The target is 30S ribosomal protein S8 from a Candidatus Aenigmatarchaeota archaeon.

Target sequence: MSRDTLGEGLTKIRNAENAGHKKCVVKGSKLLKAVLEVMQRYGYVGDLKVIESVPKLIEVELLGKINYCKAIKPRFSVGKNEFVKYEKRFLPGSDIGILIVSTSKGIMSHHEAKKLGIGGKLLAYVY

Starting nanobody, numbered sequentially along the chain: QVQLVESGGGSVQPGESLRLSCQASGRLSDFIVVAWYRQAPGKQRELVARITEQGITNYGDSAWGRFTISRDNTRNTVYLQMTSLNVEDTAVYYCNGIRLVVSSLGPYEHYWGRGTQVTVSS

Backbone model:
């Protein structure tokens, strides 16, 4: 009985992207939507349409821009100066892809967190 | 106060090129994303192109293969190079930016320029 909407959602998106689909419908949660908004801002997904149903759904436009994405477990705590360690672990290069981080200022990319000088908990990565 | 100001619009014939500019009055490097949108009369606004601070680009279907977005932080300017223009590209083109700041309303401020008209006609 898993309530891991983030992990399940990102897996479904990755599988749909690999299958060449143009859209993917996932279960909505506040956390998953915030992660998808970061991914959208960086061009990994297109439009997001929230479907107000029970359960809430999110329709995600797929752009063919995701090589891989996955939720990070456990959600490692990362200090403001420790992002390079996890970039090397999860991303194919320091300038390729993003880590998505839960911070005191909201959910954002590691680039944004570094610019603000804050750390947080790692949620996911995409490249 | 930070503003985004578009320029470079005008009237051209089909097949011609234009370059639009979006200049930030503050530091462009504070903008994590800058995008061009367009809106033709009676139609919904649509994404044309987007570029991140890291140089990652993304293009809408209407721009595919014909338009190029680039950013020059030293000139505080984002460019949209448009080639092979056709009458369907006639629209007001808007610059949009997301600036990373610390405020009580969250870390993101959104800015829109006033737009620049592009008209393609024979």
């Amino acid at each position: 009985m898993s309530r891991d909407t983030l992990g399940e959602g990102l897996t479904k998106i990755r599988n749909a992207e690999n299958a060449g689909h143009k859209k993917c419908v996932v279960k909505g949660s506040k956390l998953l939507k915030a992660v998808l908004e970061v991914m959208q801002r960086y061009g990994y997904v297109g439009d997001l349409k929230v479907i107000e149903s029970v359960p809430k759904l999110i329709e995600v436009e797929l752009l063919g821009k995701i090589n891989y994405c996955k939720a990070i477990k456990p959600r490692f705590s990362v200090g403001k100066n420790e992002f390079v360690k996890y970039e090397k672990r999860f991303l194919p290069g320091s300038d390729i892809g993003i880590l998505i981080v839960s911070t005191s200022k909201g959910i954002m990319s590691h680039h944004e967190a570094k610019k603000l000088g804050i750390g947080g908990k790692l949620l996911a990565y995409v490249y | 106060q930070v503003q985004l100001v578009e320029s470079g619009g005008g009237s051209v014939q089909p097949g011609e090129s234009l370059r639009l500019s979006c200049q930030a009055s503050g530091r462009l490097s504070d903008f994590i994303v800058v995008a061009w949108y367009r809106q033709a009369p009676g139609k919904q606004r649509e994404l044309v192109a987007r570029i991140t601070e890291q140089g990652i680009t993304n293009y809408g279907d209407s721009a595919w293969g014909r338009f190029t977005i680039s950013r020059d932080n030293t000139r505080n300017t984002v460019y949209l190079q448009m080639t092979s223009l056709n009458v369907e590209d006639t629209a007001v083109y808007y610059c949009n930016g997301i600036r990373l700041v610390v405020s009580s309303l969250g870390p993101y401020e959104h800015y829109w320029g006033r737009g620049t008209q592009v008209t393609v006609s024979s």

All structures and effects on binding are computed estimates, and none has been tested in an experiment.

## Mutant 1: positions 33 and 54

With Val33→Tyr in CDR1 and Gln54→Asn in CDR2, the nanobody is expected to be a much weaker binder. In the starting design, our first template, Val33 rests against target Arg41 and Gln54 against target His111. One side chain grows and the other shortens, but the mutant cannot be placed reliably on the target, so neither can be blamed. The template is kept.

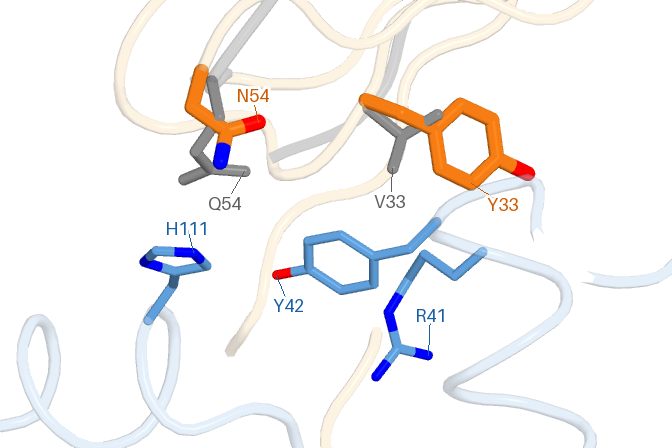
Val33→Tyr and Gln54→Asn laid onto the template's pose near target Arg41, Tyr42 and His111, with old side chains gray, new ones orange and target residues blue. Each close-up shows one of several predicted models, with close polar atoms joined by dashes; a bond that most other predictions lack is treated as absent in the text.

## Mutant 2: positions 33 and 107

Val33→Glu, paired with Pro107→Gln in CDR3, is predicted to bind far worse. Glutamate beside target Arg41 suggests a salt bridge, but it replaces a nonpolar contact and is costly to strip of water. Pro107 only grazes target Lys105 and Met108, though it may shape the loop. No dependable model of the complex emerges to test these ideas, and both substitutions are dropped.

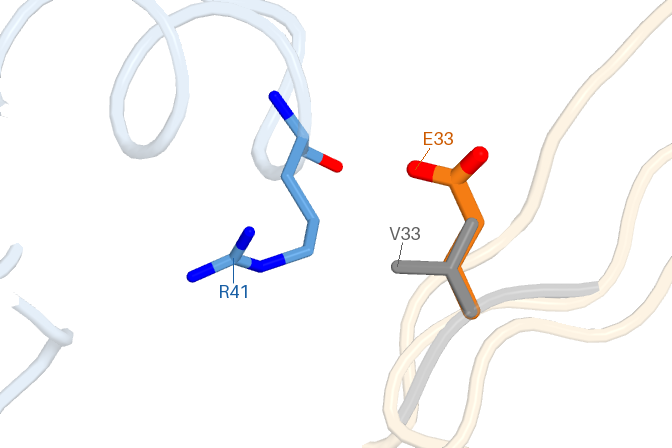
Val33→Glu laid onto the template's pose beside target Arg41.

## Mutant 3: positions 98 and 105

Two CDR3 substitutions, Ile98→Leu and Leu105→Pro, give what is expected to be a stronger binder. Leu98 makes less contact with target Arg41 than isoleucine did, and the binder's Ile32 also leaves that arginine. Neither residue at binder position 105 holds a lasting contact, but nearby Pro107 now lies against target Leu116. The new proline may favor a useful loop shape, although its effect cannot be separated from that of Leu98. This mutant becomes the template.

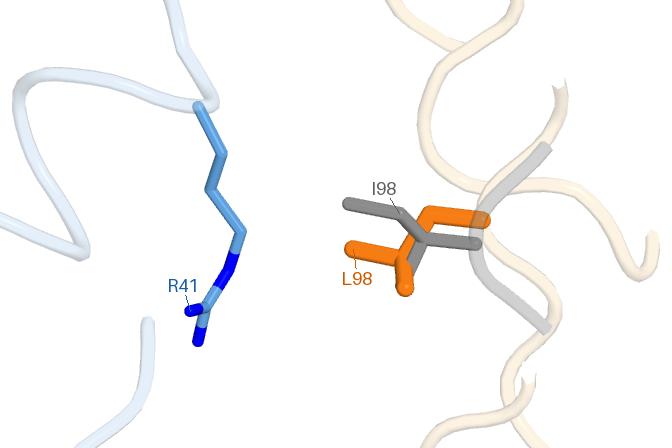
Ile98→Leu beside target Arg41.

## Mutant 4: positions 52 and 56

Thr52→Ala and Ile56→Val, both in CDR2, are predicted to make binding much worse. Alanine still meets target Tyr42, as threonine did. Ile56 brushed target Tyr42 and Tyr44, whereas the shorter valine brushes only Tyr42. So small a change in contacts does not explain so large a loss. The template stands.

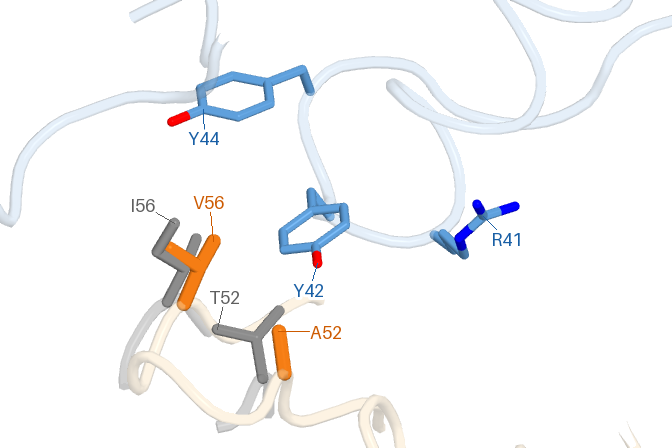
Thr52→Ala and Ile56→Val near target Arg41, Tyr42 and Tyr44.

## Mutant 5: positions 106 and 107

The CDR3 pair Gly106→Pro and Pro107→Leu is expected to produce a weaker binder. Pro106 takes over the contacts with target Lys105 and Leu116 that Pro107 made, leaving Leu107 without a partner. The binder's Leu98 settles against target Arg41, but Leu100 loses target Leu116, and Arg50 loses its hydrogen bond to the backbone of target Gln40. Replacing flexible glycine with a second consecutive proline may shift the loop. Neither substitution is kept.

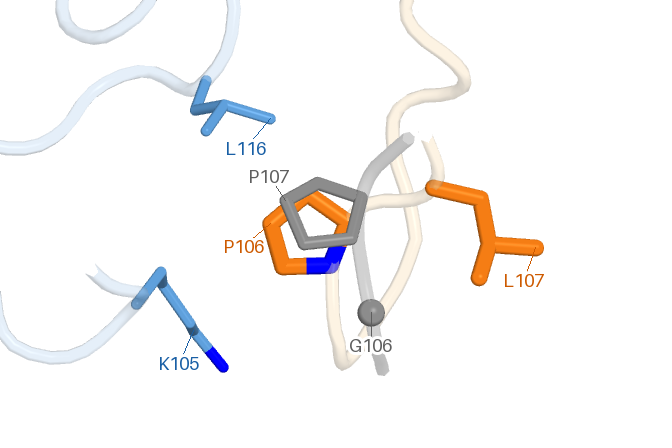
Gly106→Pro and Pro107→Leu near target Lys105 and Leu116.

## Mutant 6: positions 29 and 100

Combining Ser29→Asn in CDR1 with Leu100→Val in CDR3 gives a mutant predicted to bind far worse. In the template, the backbone of Ser29 hydrogen-bonds to target Lys115, and Leu100 lies across target Glu112, Lys115 and Leu116. Valine may be too short to cover this helical patch, but the mutant's position is too uncertain to confirm that. We keep the template.

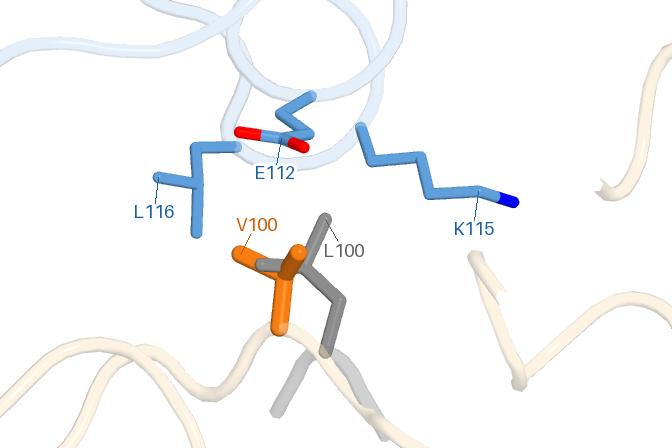
Leu100→Val near target Glu112, Lys115 and Leu116.

## Mutant 7: positions 50 and 58

A much weaker binder is expected from Arg50→Asn and Asn58→His in CDR2. Both original residues hydrogen-bond to the target's backbone, Arg50 at Gln40 and Asn58 at Gly43, which it also touches. Such bonds need the right distance and angle, which a shorter asparagine or a bulkier histidine may miss. The mutant yields no trustworthy complex and is set aside.

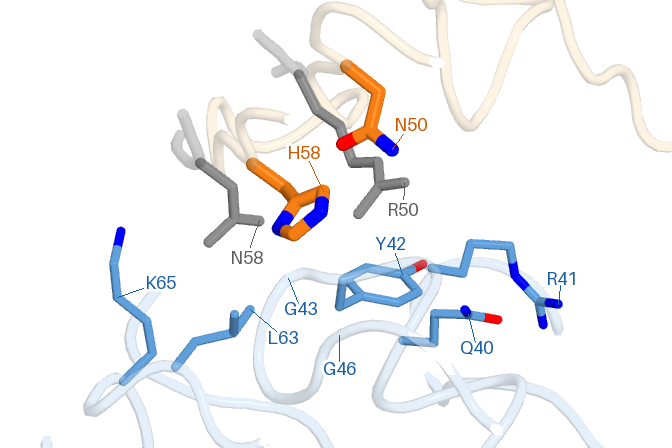
Arg50→Asn and Asn58→His near target Gln40, Arg41, Tyr42 and Gly43.

## Mutant 8: positions 29 and 107

With Ser29→Pro and Pro107→Thr, the nanobody is predicted to bind worse. Proline keeps the backbone hydrogen bond from position 29 to target Lys115, and the binder's Ile32 gains contact with that lysine. Thr107, however, gives up proline's contacts with target Lys105 and Leu116. Losing this nonpolar cover is the likelier cause, and the template is unchanged.

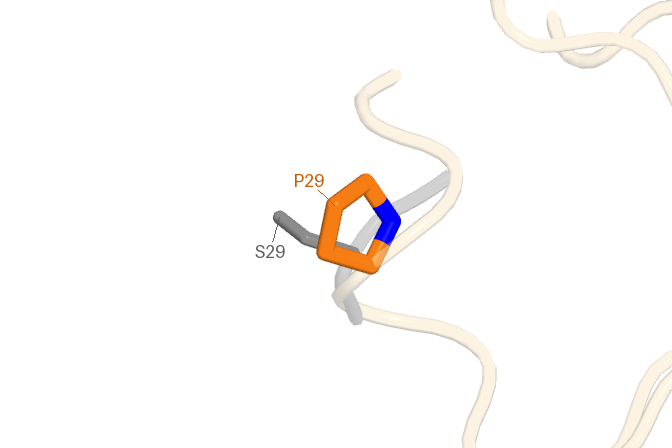
Ser29→Pro, with no target residue close enough to be drawn.

## Mutant 9: positions 53 and 54

Glu53→Met and Gln54→Asn in CDR2 leave predicted binding about the same. Methionine trades the salt bridge with target Lys115 for contact with target Tyr42 and His111, while the binder's Asp30 takes over the lysine. Position 54 exchanges contact with target His111 for a hydrogen bond to target Tyr44.

Elsewhere on the binder, Ile32 gains target Arg41 and Tyr42, but Arg50 loses its bond to target Gln40 and Asn58 fits less closely against target Gly43. Gains and losses seem to cancel, and the template stays.

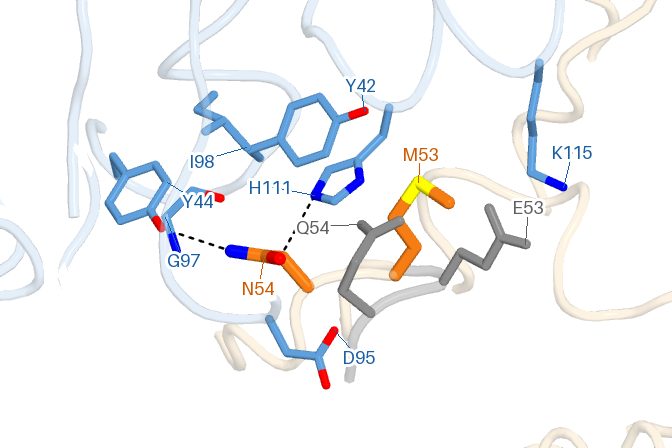
Glu53→Met and Gln54→Asn near target Tyr42, Tyr44, His111 and Lys115.

## Mutant 10: positions 52 and 107

Thr52→Ala together with Pro107→Leu is expected to give a much stronger binder. Both positions keep their partners, Ala52 against target Tyr42 and Leu107 against target Lys105 and Leu116. The binder's Ile32 gains target Arg41 and Tyr42, Arg50 moves its backbone partner from target Gln40 to Arg41, and Asn58 eases away from target Gly43.

Alanine may let the binder settle closer, while leucine suits the nonpolar stem of lysine and the neighboring leucine. Each appeared in an unfavorable pair before, which casts suspicion on their former partners, Ile56→Val and Gly106→Pro. Both are carried into the new template.

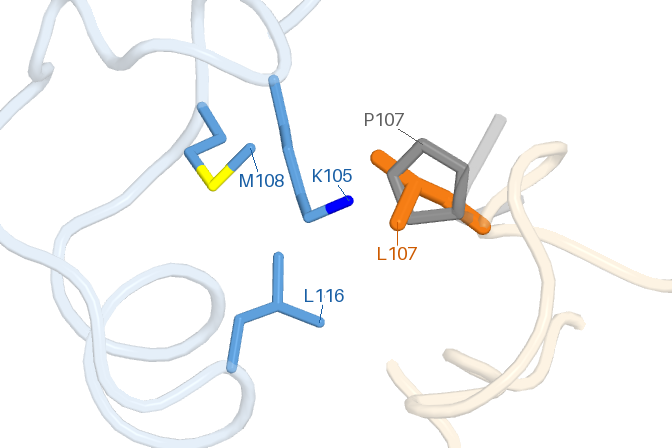
Pro107→Leu near target Lys105, Met108 and Leu116.

## Mutant 11: positions 100 and 108

The mutant carrying Leu100→Asn and Tyr108→Leu in CDR3 is predicted to bind much worse. Tyr108 both lies against and hydrogen-bonds to target Arg41 and Glu112, and a leucine side chain cannot form those bonds. Asparagine meanwhile puts a polar group where Leu100 covered target Glu112, Lys115 and Leu116. No reliable binding arrangement is found, and the template is retained.

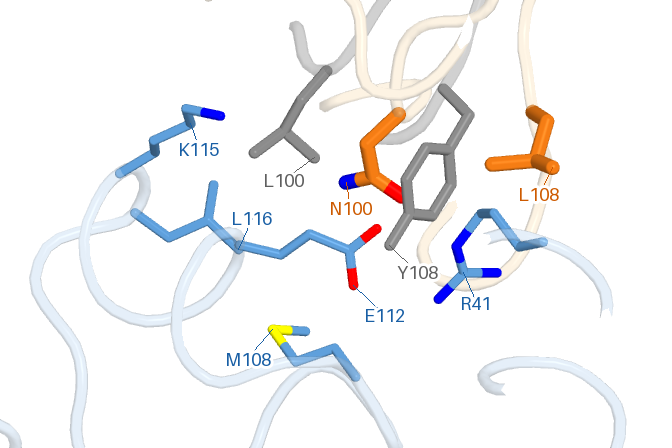
Leu100→Asn and Tyr108→Leu laid onto the template's pose near target Arg41, Glu112, Lys115 and Leu116.

## Mutant 12: positions 58 and 107

Asn58→Glu with Leu107→Val is expected to make a far weaker binder. Asn58 hydrogen-bonds to the backbone of target Gly43, and glutamate has no side-chain donor to offer. Valine may fall short of target Lys105 and Leu116, which Leu107 reaches. Both explanations are tentative because the modeled complex is uncertain, and the mutant is discarded.

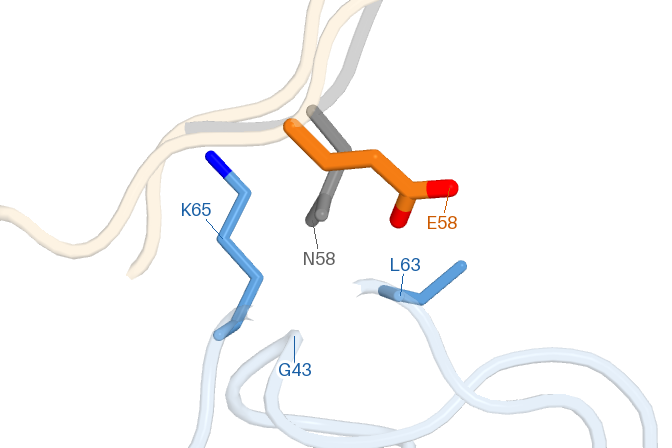
Asn58→Glu near target Gly43, Leu63 and Lys65.

## Mutant 13: positions 100 and 108

For Leu100→Ile and Tyr108→Asp, the prediction is far worse binding. Isoleucine stays hydrophobic but branches nearer the backbone, which may fit target Glu112, Lys115 and Leu116 poorly. Aspartate could attract target Arg41, yet it lacks tyrosine's ring and reach and could repel target Glu112. With no credible complex, the two effects remain entangled. The template stays.

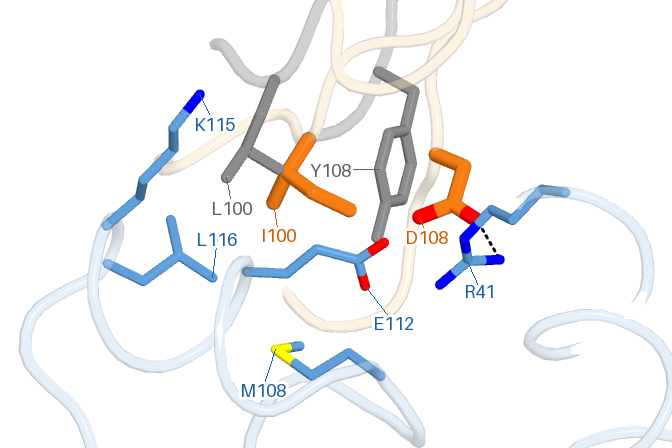
Leu100→Ile and Tyr108→Asp near target Arg41, Glu112, Lys115 and Leu116.

## Mutant 14: positions 100 and 102

Leu100→Arg and Val102→Ile in CDR3 are expected to leave a much weaker binder. Both original side chains touch target Leu116. Arginine might pair with target Glu112, but it also brings positive charge near target Lys115, and isoleucine adds bulk next to it. The model cannot settle where this mutant sits, and neither substitution goes forward.

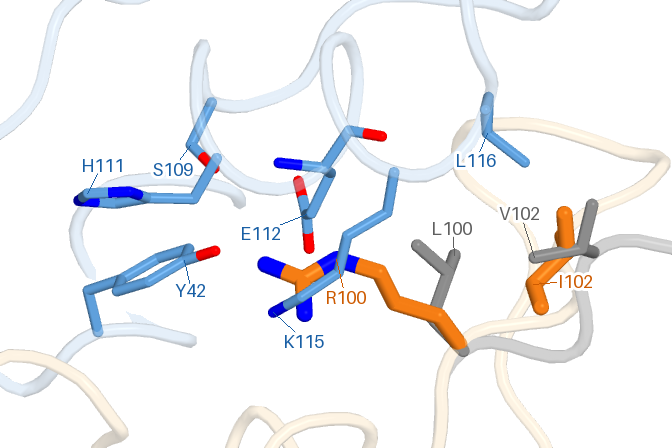
Leu100→Arg and Val102→Ile laid onto the template's pose near target Glu112, Lys115 and Leu116.

## Mutant 15: positions 33 and 54

The nanobody with Val33→Ser and Gln54→Asp is predicted to bind far worse. In the current template, Gln54 lies against target Tyr42 and Tyr44, hydrogen-bonding to the backbone of the first and also to the second. Aspartate is shorter, charged and lacks the amide donor, while serine offers target Arg41 less nonpolar surface than valine. Either could matter, but the mutant's placement is unreliable. The template is kept.

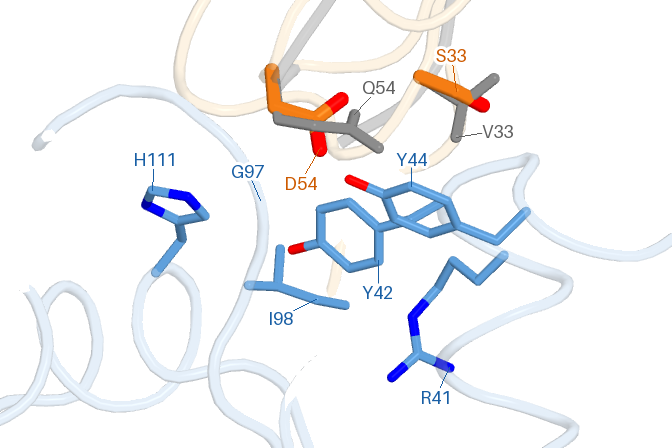
Val33→Ser and Gln54→Asp laid onto the template's pose near target Arg41, Tyr42 and Tyr44.

## Mutant 16: positions 50 and 56

Arg50→Lys plus Ile56→Tyr is expected to be a much weaker binder. Lysine keeps the charge but may not reproduce arginine's hydrogen bond to the backbone of target Arg41. Ile56 now nestles against target Gly43, Tyr44 and Lys65, where a tyrosine ring may not fit. No convincing complex results, so we stay with the template.

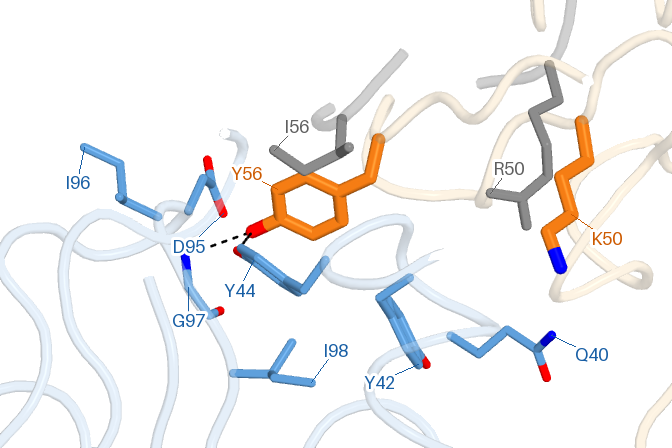
Arg50→Lys and Ile56→Tyr near target Gln40, Tyr42 and Tyr44.

## Mutant 17: positions 53 and 54

Predicted binding is essentially unchanged by Glu53→Met and Gln54→Gly. Methionine keeps contact with target His111, and the binder's Asp30 again inherits the salt bridge to target Lys115. Glycine gives up glutamine's hydrogen bonds, only skimming target Tyr44, His111 and the stretch from Asp95 to Gly97. The binder's Asn58 moves against target Gly43, while Val33 leaves target Arg41. Gln54 therefore seems dispensable, at least alongside Met53. The template does not change.

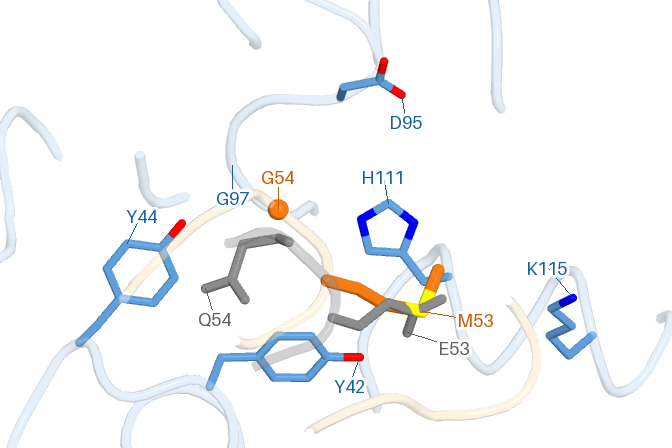
Glu53→Met and Gln54→Gly near target Tyr42, Tyr44, His111 and Lys115.

## Mutant 18: positions 33 and 53

Val33→Tyr combined with Glu53→Met is predicted to bind better. Tyr33 keeps the contact with target Arg41, and its ring offers a broader surface to the arginine. Met53 retains target His111 and adds target Tyr42, both suitable partners for a flexible nonpolar side chain. The binder's Asp30 replaces the lost salt bridge to target Lys115 and Arg50 regains the backbone of target Gln40, though Leu100 loses target Leu116.

Tyr33 fared badly with Asn54 on the starting template, so its value seems to depend on its surroundings. Neither substitution is isolated here, and both are kept.

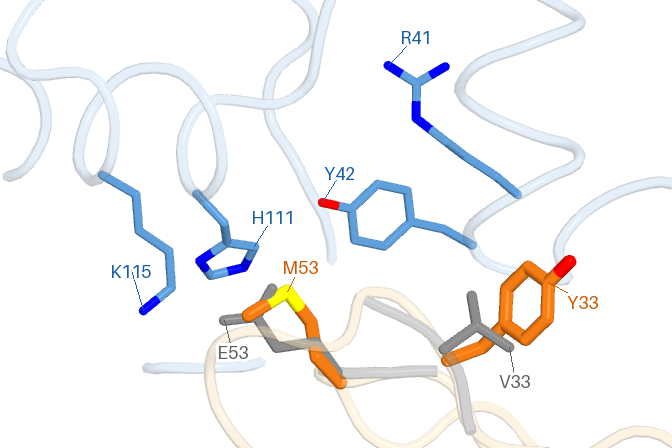
Val33→Tyr and Glu53→Met near target Arg41, Tyr42, His111 and Lys115.

## What the predictions favor

Mutant 18 is the best design overall and is expected to be a much stronger binder than the starting nanobody. It carries Val33→Tyr, Thr52→Ala, Glu53→Met, Ile98→Leu, Leu105→Pro and Pro107→Leu.

Final sequence: QVQLVESGGGSVQPGESLRLSCQASGRLSDFIYVAWYRQAPGKQRELVARIAMQGITNYGDSAWGRFTISRDNTRNTVYLQMTSLNVEDTAVYYCNGLRLVVSSPGLYEHYWGRGTQVTVSS

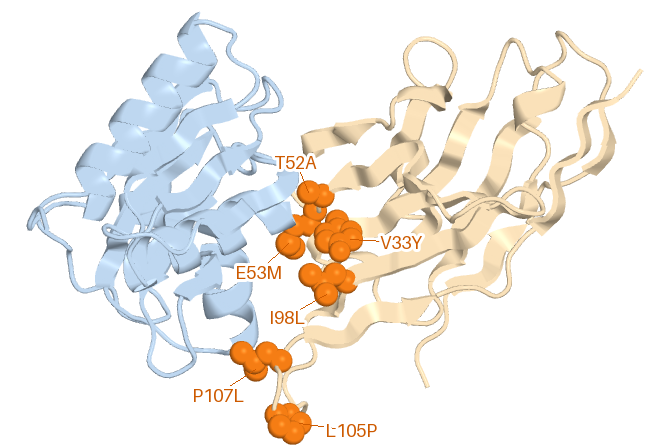
The whole final complex, with the target pale blue, the binder pale orange and the side chains that differ from the start as orange spheres.

The predictions favor surrounding target Arg41 with nonpolar and aromatic side chains, here Ile32, Tyr33, Leu98 and Tyr108, the last hydrogen-bonding to both Arg41 and target Glu112. Around target Tyr42, they favor a small residue at binder position 52 and accept methionine at 53. The target's backbone at Gln40, Arg41 and Gly43 calls for well-placed donors, supplied by Arg50 and Asn58, with the binder's Ile56 fitting alongside.

The target's Glu112, Lys115 and Leu116 helix and nearby Lys105 favor aliphatic cover from Leu100, Val102 and Leu107. Target Lys115 also takes a backbone hydrogen bond from binder position 29 and a salt bridge from either Asp30 or Glu53.

Every mutant that replaces Arg50, Ile56, Asn58, Leu100 or Tyr108 is predicted to bind much worse, even when the replacement is similar. The predictions also argue against small polar or acidic residues at binder position 33, polar ones at 107, and proline at 106. Because substitutions always come in pairs, these preferences are inferences and remain uncertain for any single position.